# Replacements in an antibody against KhpA

The target was the RNA-binding protein KhpA from Bacillota, possibly a single domain of it.

Target sequence: MEKLVKTIATALVDNKEAVEVTSRQDKHTVIIEIKADSKDLGKIIGKEGKIAKAIRTITKAAAIKSGEKVVVDILQ

Starting antibody Fv, numbered sequentially along each chain: VH: QVQLVQSGAEVKKPGSSVKVSCKTSGGTYNYYTINWVRQAPGQGPEWMGRVFMPSGSTNYAQKFQGRITITADKSTSTAYMELSSLTSEDTAIYYCARDPWYYGGQNLLYWGQGTLVTVSS VL: QSVLTQPPSASGTPGQRVTISCSGSSSNIGGNDVNWYQHLPGTAPKLLMSSDDRRASGVPARFSGSKSGTSASLAISGLRSEDEADYYCASEDDDDDEVVFGGGTKLTVL

In silico complex, binder last:
Amino acid sequence: MEKLVKTIATALVDNKEAVEVTSRQDKHTVIIEIKADSKDLGKIIGKEGKIAKAIRTITKAAAIKSGEKVVVDILQ
Amino acid sequence: QVQLVQSGAEVKKPGSSVKVSCKTSGGTYNYYTINWVRQAPGQGPEWMGRVFMPSGSTNYAQKFQGRITITADKSTSTAYMELSSLTSEDTAIYYCARDPWYYGGQNLLYWGQGTLVTVSS
Amino acid sequence: QSVLTQPPSASGTPGQRVTISCSGSSSNIGGNDVNWYQHLPGTAPKLLMSSDDRRASGVPARFSGSKSGTSASLAISGLRSEDEADYYCASEDDDDDEVVFGGGTKLTVL
């Protein structure tokens, strides 16, 4: 999950070195956290939030295979 | 601290329009939606629509399509909801609520105090 | 008519556990996150749970959520008098691209 999300986020931003994707466990939920350069956050979120929604949808679909519940947070 | 402050209560005649404002303050981020939710007496909440503040792009509930206009003024961090052709069934408390889009999808984390709109003849 | 179905009322005595159900369809709860809101009369609604079972900041651990199929549940253990409120579930609906709410459950603490 982290590698998938990091690949997508890195492809979208200008400052690729600032992209950090980590995960933590909260009970039965894997929380994937995205950090990036503040000037690049709009590129990850996208117009009307459509890119962020797409990232969450793809990540949730991939999590069905692993049987995990996944939440994706974009950190400031 | 993020705060949403709405315009004051209004009394309207049937057939008229109402425009409710929602000013957001606080916070360090401008990537969010302002959602409009109303609740009539004895009824559950109804989602009316939303505006994505960075672009002004909107999405309206089908029930209100054609009567609702939601706008954004980024310079003042203010959203507006205008509802036309009012009837007594539009009597409700109207709330704005902020979905910051960075907390795991769609959630209405911050709410305005509500604006009572009364439609009477 | 609300899209999501909740019981209109629930009750319990202090210290009890109560649950509030929320029933939807494959286009909303079945494919999307469920949020829960607490609404105290005279105040703005408050986000209680997000993403089915994530408590919002400051929400006590005695509140918990779950989802199975097209249904969701909010549970309140150790019921207290301050829990008396209206409770609403909400989800996105993929067919309409809208947010849909339940009709609400009025919780009374006896």

All structures and binding outcomes here were predicted, and none was measured.

## Candidate 1: light Arg54Lys

For the light Arg54Lys variant, predicted affinity fell relative to the baseline, the best design so far. In CDR-L2, Arg54 had formed a salt bridge with target Asp73, despite the like charge of target Arg24 nearby. Lysine kept the charge but gave no reliable pose, suggesting that arginine's reach or broad guanidinium group mattered.

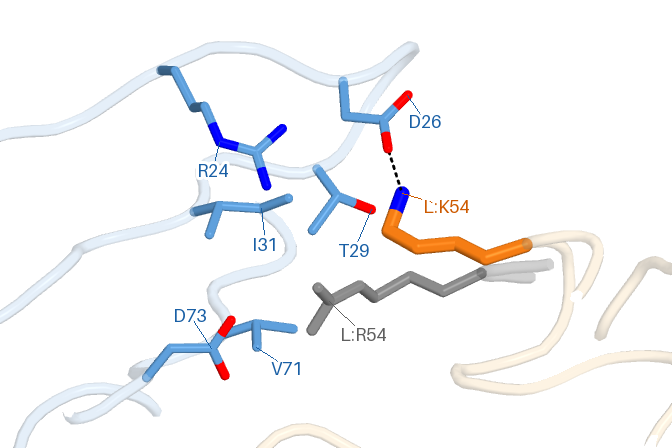
Light Arg54Lys near target Arg24 and Asp73, with the old side chain gray, the new one orange and target residues blue. In every panel, a dashed line is a polar contact in that particular model; the text counts only contacts that most of the models share.

## Candidate 2: heavy Tyr102Leu and light Val99Thr

Heavy Tyr102Leu with light Val99Thr produced tighter predicted binding than the baseline. In CDR-H3, Leu102 kept tyrosine's backbone hydrogen bond with target Ile74, added one to target Arg56, and nestled against target Ile74 and Gln76. Light 99 had no persistent contact either way, and light Glu92 lost its salt bridge to target Lys53. Both replacements were carried forward, their contributions unseparated.

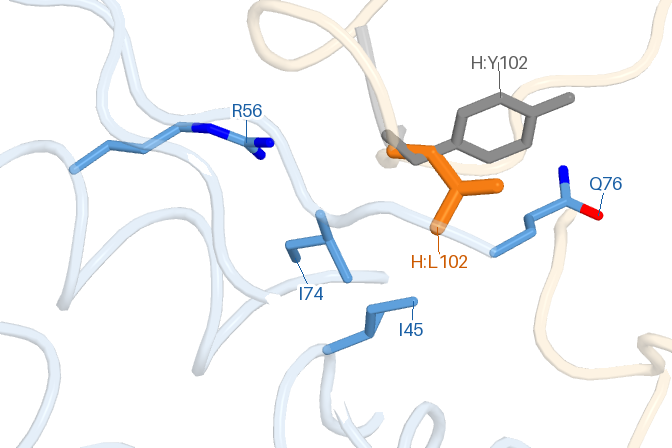
Heavy Tyr102Leu with target Ile45, Arg56, Ile74 and Gln76.

## Candidate 3: heavy Trp101His

Here heavy Trp101His lowered predicted binding. Tryptophan had lain against target Ile45, Glu48 and Gly49, its backbone hydrogen-bonding to target Arg56. Histidine only grazed target Asp73 and Ile74 in a shifted pose, and heavy Leu102 lost its backbone pairing. The smaller, more polar ring probably could not anchor the loop.

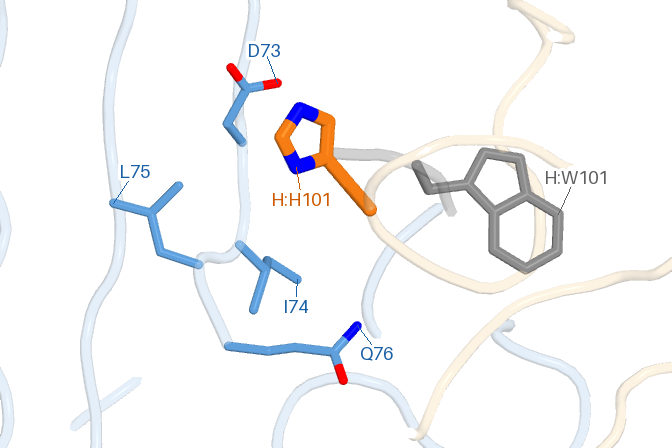
Heavy Trp101His near target Asp73 and Ile74, with the old binder laid onto the new pose.

## Candidate 4: heavy Gly105Tyr and light Ser51Arg

With heavy Gly105Tyr and light Ser51Arg in place, the target was predicted to be engaged worse than by the baseline. Heavy 105 went from brushing target Arg56 to resting on target Val71 and Asp73. Light 51 traded a backbone hydrogen bond to target Lys69 for a salt bridge with target Asp26. The pose moved, perhaps to accommodate the added bulk, and heavy Tyr29 left target Leu41 and Ile45.

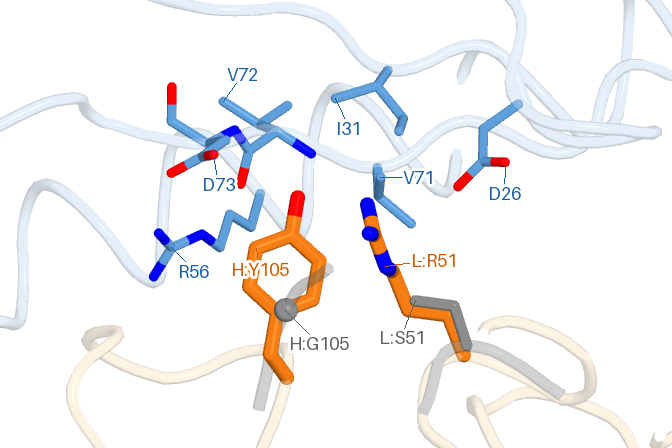
Light Ser51Arg and heavy Gly105Tyr near target Asp26, Val71 and Asp73, with the old binder laid onto the new pose.

## Candidate 5: heavy Tyr29Ser

Computed affinity dropped for the heavy Tyr29Ser variant. The CDR-H1 tyrosine had covered Leu41 and Ile45 on a target helix, and with serine the complex could not be placed with confidence. That hydrophobic patch probably needed a larger side chain.

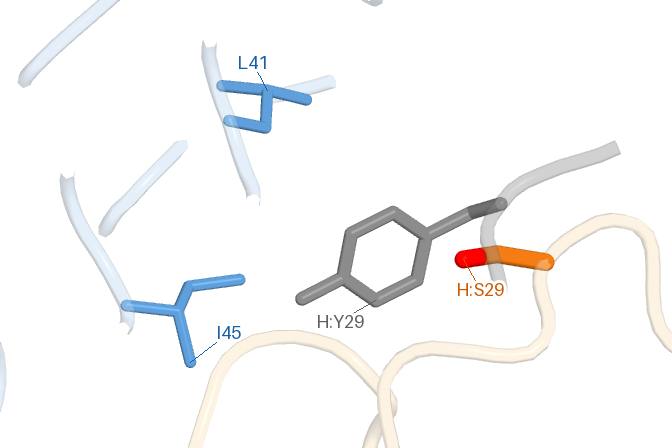
Heavy Tyr29Ser with target Leu41 and Ile45.

## Candidate 6: heavy Ser55Lys and light Arg54Phe

Heavy Ser55Lys with light Arg54Phe gave far looser predicted binding than the baseline. No dependable pose emerged. Lysine added positive charge where serine had skimmed target Lys47, while phenylalanine could not supply the salt bridge to target Asp73. Either could have been responsible.

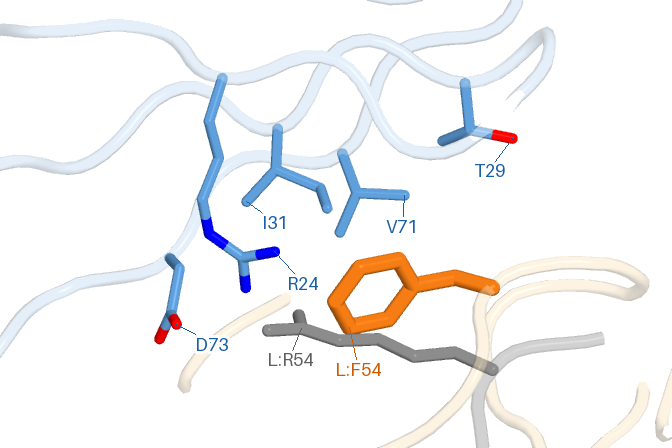
Light Arg54Phe with target Arg24, Val71 and Asp73.

## Candidate 7: heavy Gly105Ala

Heavy Gly105Ala reduced modelled binding. Like glycine, alanine made only marginal contact with target Arg56, and heavy Tyr103 gained packing against target Leu75. The contacts did not explain the decline.

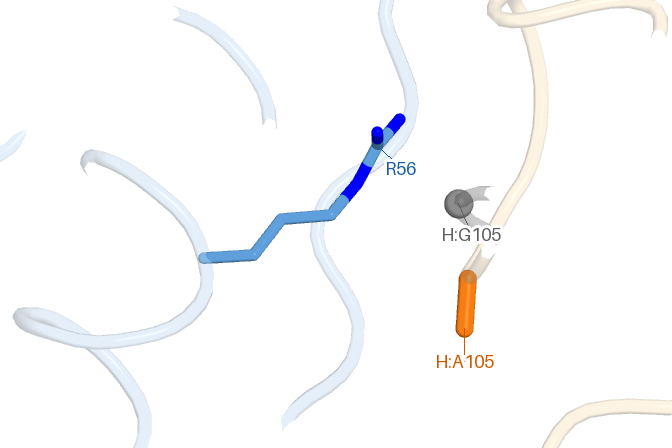
Heavy Gly105Ala beside target Arg56.

## Candidate 8: light Arg54Ile

With light Arg54Ile, predicted engagement was poorer than the baseline's. Isoleucine leaned on target Thr29 instead of pairing with target Asp73. The pose shifted, separating heavy Tyr29 from target Leu41 and Ile45, and heavy Phe52 from target Lys47. Relieving the repulsion from target Arg24 apparently did not repay the lost salt bridge.

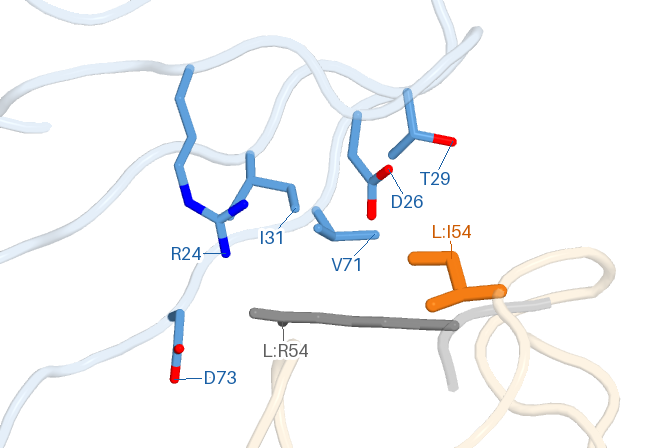
Light Arg54Ile with target Arg24, Thr29 and Asp73.

## Candidate 9: heavy Tyr103Arg

For the heavy Tyr103Arg variant, predicted affinity rose above the baseline. Tyrosine had rested on target Asp73, whereas arginine only brushed it and target Arg56. Neighboring heavy Gly104 gained a backbone hydrogen bond to target Arg56. No salt bridge appeared, so the benefit may have come from better seating of CDR-H3. This candidate became the baseline.

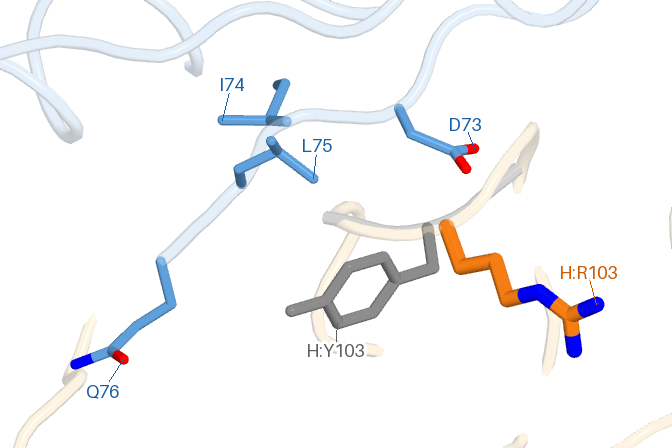
Heavy Tyr103Arg with target Asp73, Ile74, Leu75 and Gln76.

## Candidate 10: heavy Tyr31Trp and Gly105Ser

Heavy Tyr31Trp with heavy Gly105Ser produced roughly equivalent predicted binding. Tryptophan extended tyrosine's contact with target Gly42 to target Ile45 and Gly46, hydrogen-bonding to the Gly46 backbone. Ser105 gave up glycine's faint contact with target Arg56, and heavy Ser57 left target Glu48. Gains and losses may have cancelled, and the baseline stood.

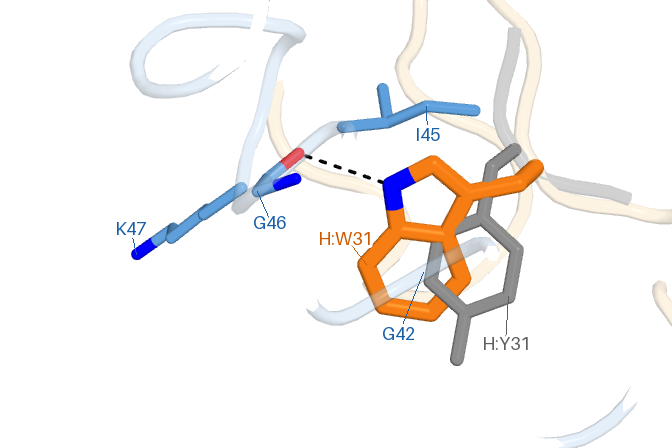
Heavy Tyr31Trp with target Gly42, Ile45 and Gly46.

## Candidate 11: heavy Thr28Ser and light Asp52Leu

Here heavy Thr28Ser and light Asp52Leu sharply lowered predicted binding. Heavy 28 scarcely reached target Gln76 before or after. Light Asp52 had formed a salt bridge with target Lys69, which leucine merely grazed, and heavy Gly104 lost its bond to target Arg56. The missing charge pair was the likelier cause, though it was not tested alone.

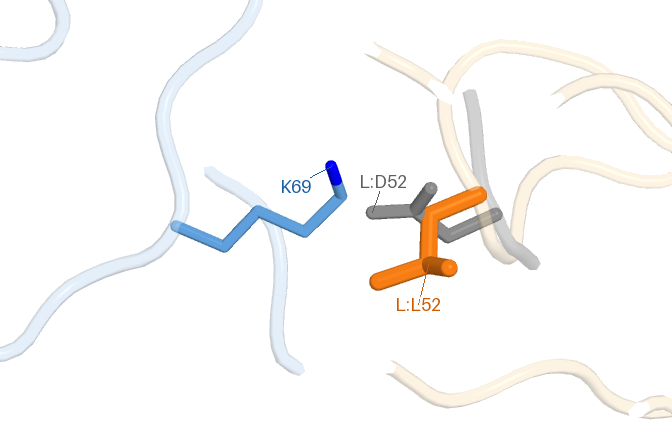
Light Asp52Leu beside target Lys69.

## Candidate 12: heavy Leu102Ser and light Arg54Ser

With heavy Leu102Ser and light Arg54Ser in place, modelled engagement was far worse than the baseline's. Ser102 hydrogen-bonded to target Asp73 but lost leucine's packing and backbone pairing with target Ile74. Ser54 held no lasting contact, where arginine had engaged target Val71 and Asp73. Two short side chains probably gripped this strand too loosely.

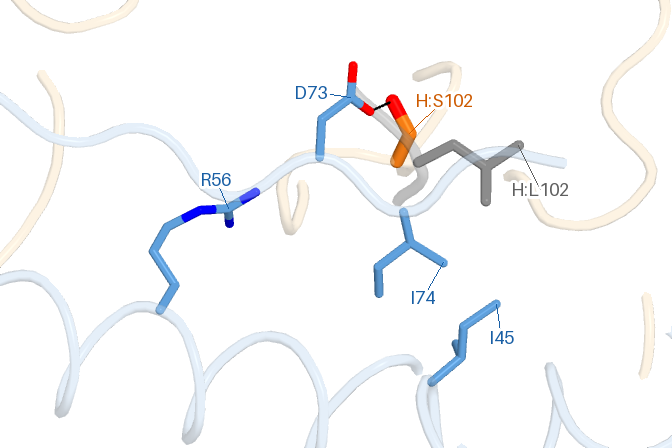
Heavy Leu102Ser with target Arg56, Asp73 and Ile74.

## Candidate 13: heavy Thr33Asp

Predicted affinity declined for the heavy Thr33Asp variant. Threonine had made no regular contact, while aspartate came just within reach of target Glu48, plausibly repelling it. Heavy Ser57 lost contact with that glutamate, and heavy Gly104 lost its bond to target Arg56.

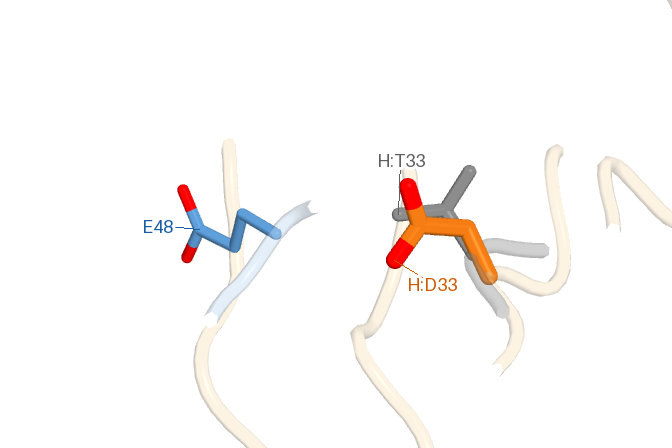
Heavy Thr33Asp near target Glu48.

## Candidate 14: heavy Leu102Tyr

Heavy Leu102Tyr, compared with the baseline, produced much looser computed binding. The restored tyrosine kept the backbone bond with target Ile74 but lost leucine's packing there, and heavy Phe52 replaced heavy Tyr29 against target Ile45. This lone reversion suggested that leucine's compact, branched shape fitted better and had contributed to candidate 2.

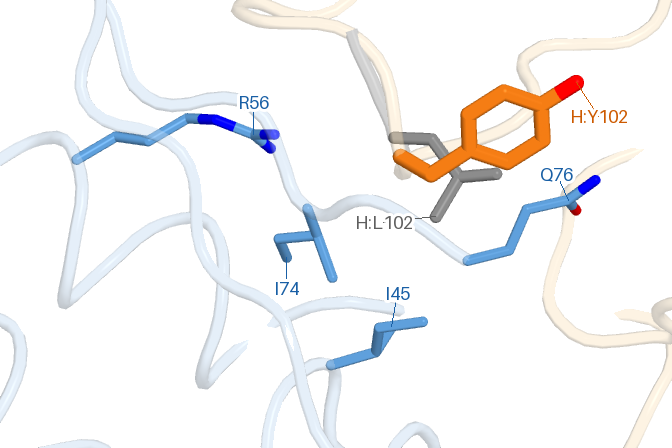
Heavy Leu102Tyr with target Ile45, Arg56 and Ile74.

## Candidate 15: heavy Met53Leu and Pro100Asp

Here heavy Met53Leu and Pro100Asp raised predicted binding. Neither original residue had contacted the target consistently. Leu53, in CDR-H2, still did not, while Asp100, in CDR-H3, only skimmed target Ile45, which heavy Tyr29 no longer covered. The contacts left the gain unexplained. Both replacements entered the baseline.

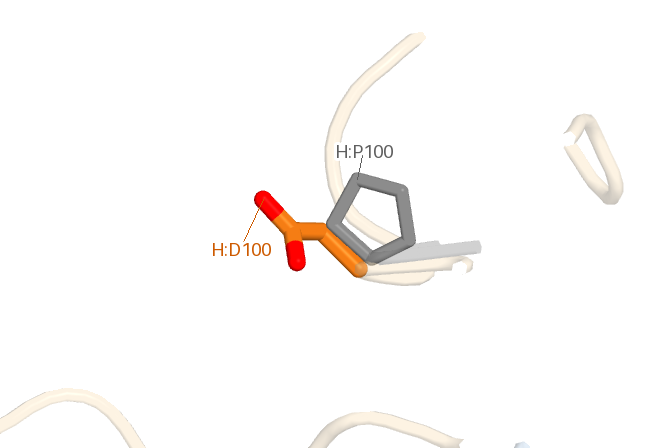
Heavy Pro100Asp, with no target residue close enough to be drawn.

## Candidate 16: light Arg54Ile

With light Arg54Ile on the new baseline, the target was predicted to be engaged less well. Isoleucine again exchanged the salt bridge with target Asp73 for contact with target Thr29. Heavy Gly104 also lost a backbone pairing with target Val72, hinting that the arginine helped hold this strand against CDR-H3.

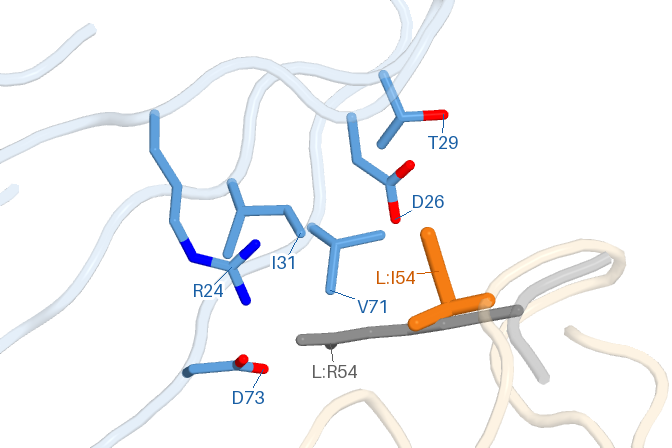
Light Arg54Ile with target Arg24, Thr29 and Asp73.

## Candidate 17: light Ser51Leu

For the light Ser51Leu variant, predicted affinity fell steeply. Leucine gained hydrophobic contact with target Val71 but lost serine's backbone hydrogen bond to target Lys69. The salt bridge from light Asp52 to that lysine also broke, as did heavy Leu102's bond to target Arg56. Extra bulk probably crowded the polar contacts.

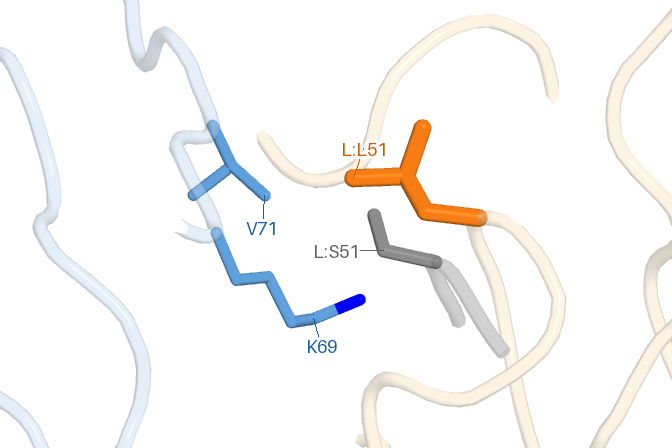
Light Ser51Leu with target Lys69 and Val71.

## Candidate 18: heavy Ser57Gly and Leu102Tyr

Heavy Ser57Gly with heavy Leu102Tyr gave looser predicted binding than the baseline. Glycine retained little of serine's contact with target Glu48. Tyr102 kept leucine's contacts and added target Ile45, but heavy Tyr29 left target Leu41 and heavy Phe52 left target Lys47. The larger ring may have disturbed packing elsewhere, although the replacements were not separated here.

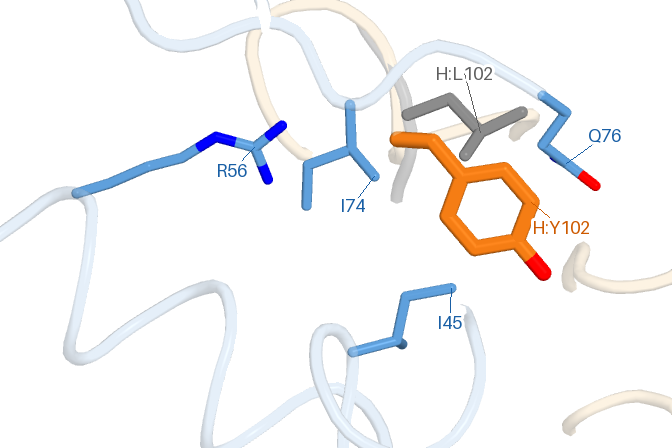
Heavy Leu102Tyr with target Ile45, Arg56, Ile74 and Gln76.

## The final design

Candidate 15 was the best overall, with a confidently modelled interface and far better predicted binding than the start. It carried heavy Met53Leu, Pro100Asp, Tyr102Leu and Tyr103Arg, plus light Val99Thr.

Final sequence: VH: QVQLVQSGAEVKKPGSSVKVSCKTSGGTYNYYTINWVRQAPGQGPEWMGRVFLPSGSTNYAQKFQGRITITADKSTSTAYMELSSLTSEDTAIYYCARDDWLRGGQNLLYWGQGTLVTVSS VL: QSVLTQPPSASGTPGQRVTISCSGSSSNIGGNDVNWYQHLPGTAPKLLMSSDDRRASGVPARFSGSKSGTSASLAISGLRSEDEADYYCASEDDDDDETVFGGGTKLTVL

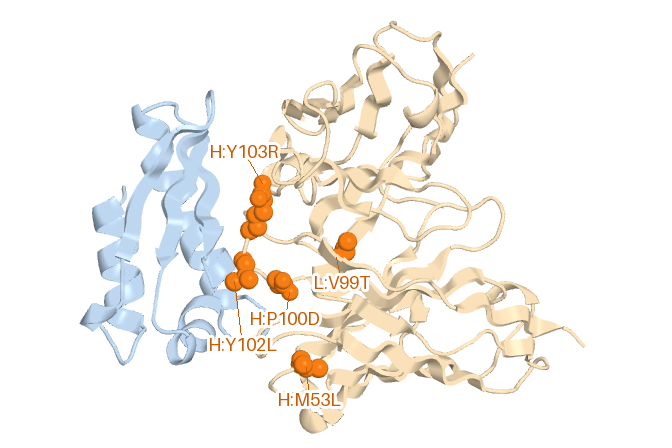
The final complex, with the target pale blue, the binder pale orange and side chains that differ from the start as orange spheres.

## What this target wanted from a binder

The predictions favored CDR-H3 lying along the target strand from Val72 to Ile74, paired through the backbones of heavy Leu102 and Gly104. Leucine beat tyrosine at heavy 102, and arginine beat tyrosine at heavy 103. Large aromatics at heavy 29 and 101 suited the target surface from Leu41 to Gly49, which heavy Tyr31, Phe52 and Ser57 also covered.

On the light chain, the predictions favored Arg54 opposite target Asp73, and a small Ser51 beside an acidic Asp52 at target Lys69. Light Asp33, Asp53 and Asp94 formed further salt bridges with target Lys60, Lys69 and Lys53, respectively, but were never varied.

The predictions argued against replacing light Arg54, even with lysine, shrinking heavy Tyr29 or Trp101, adding bulk at light 51, or placing an acid at heavy 33 near target Glu48. Nothing tried at heavy 105 improved on glycine. New contacts generally failed to help when established ones were lost with them.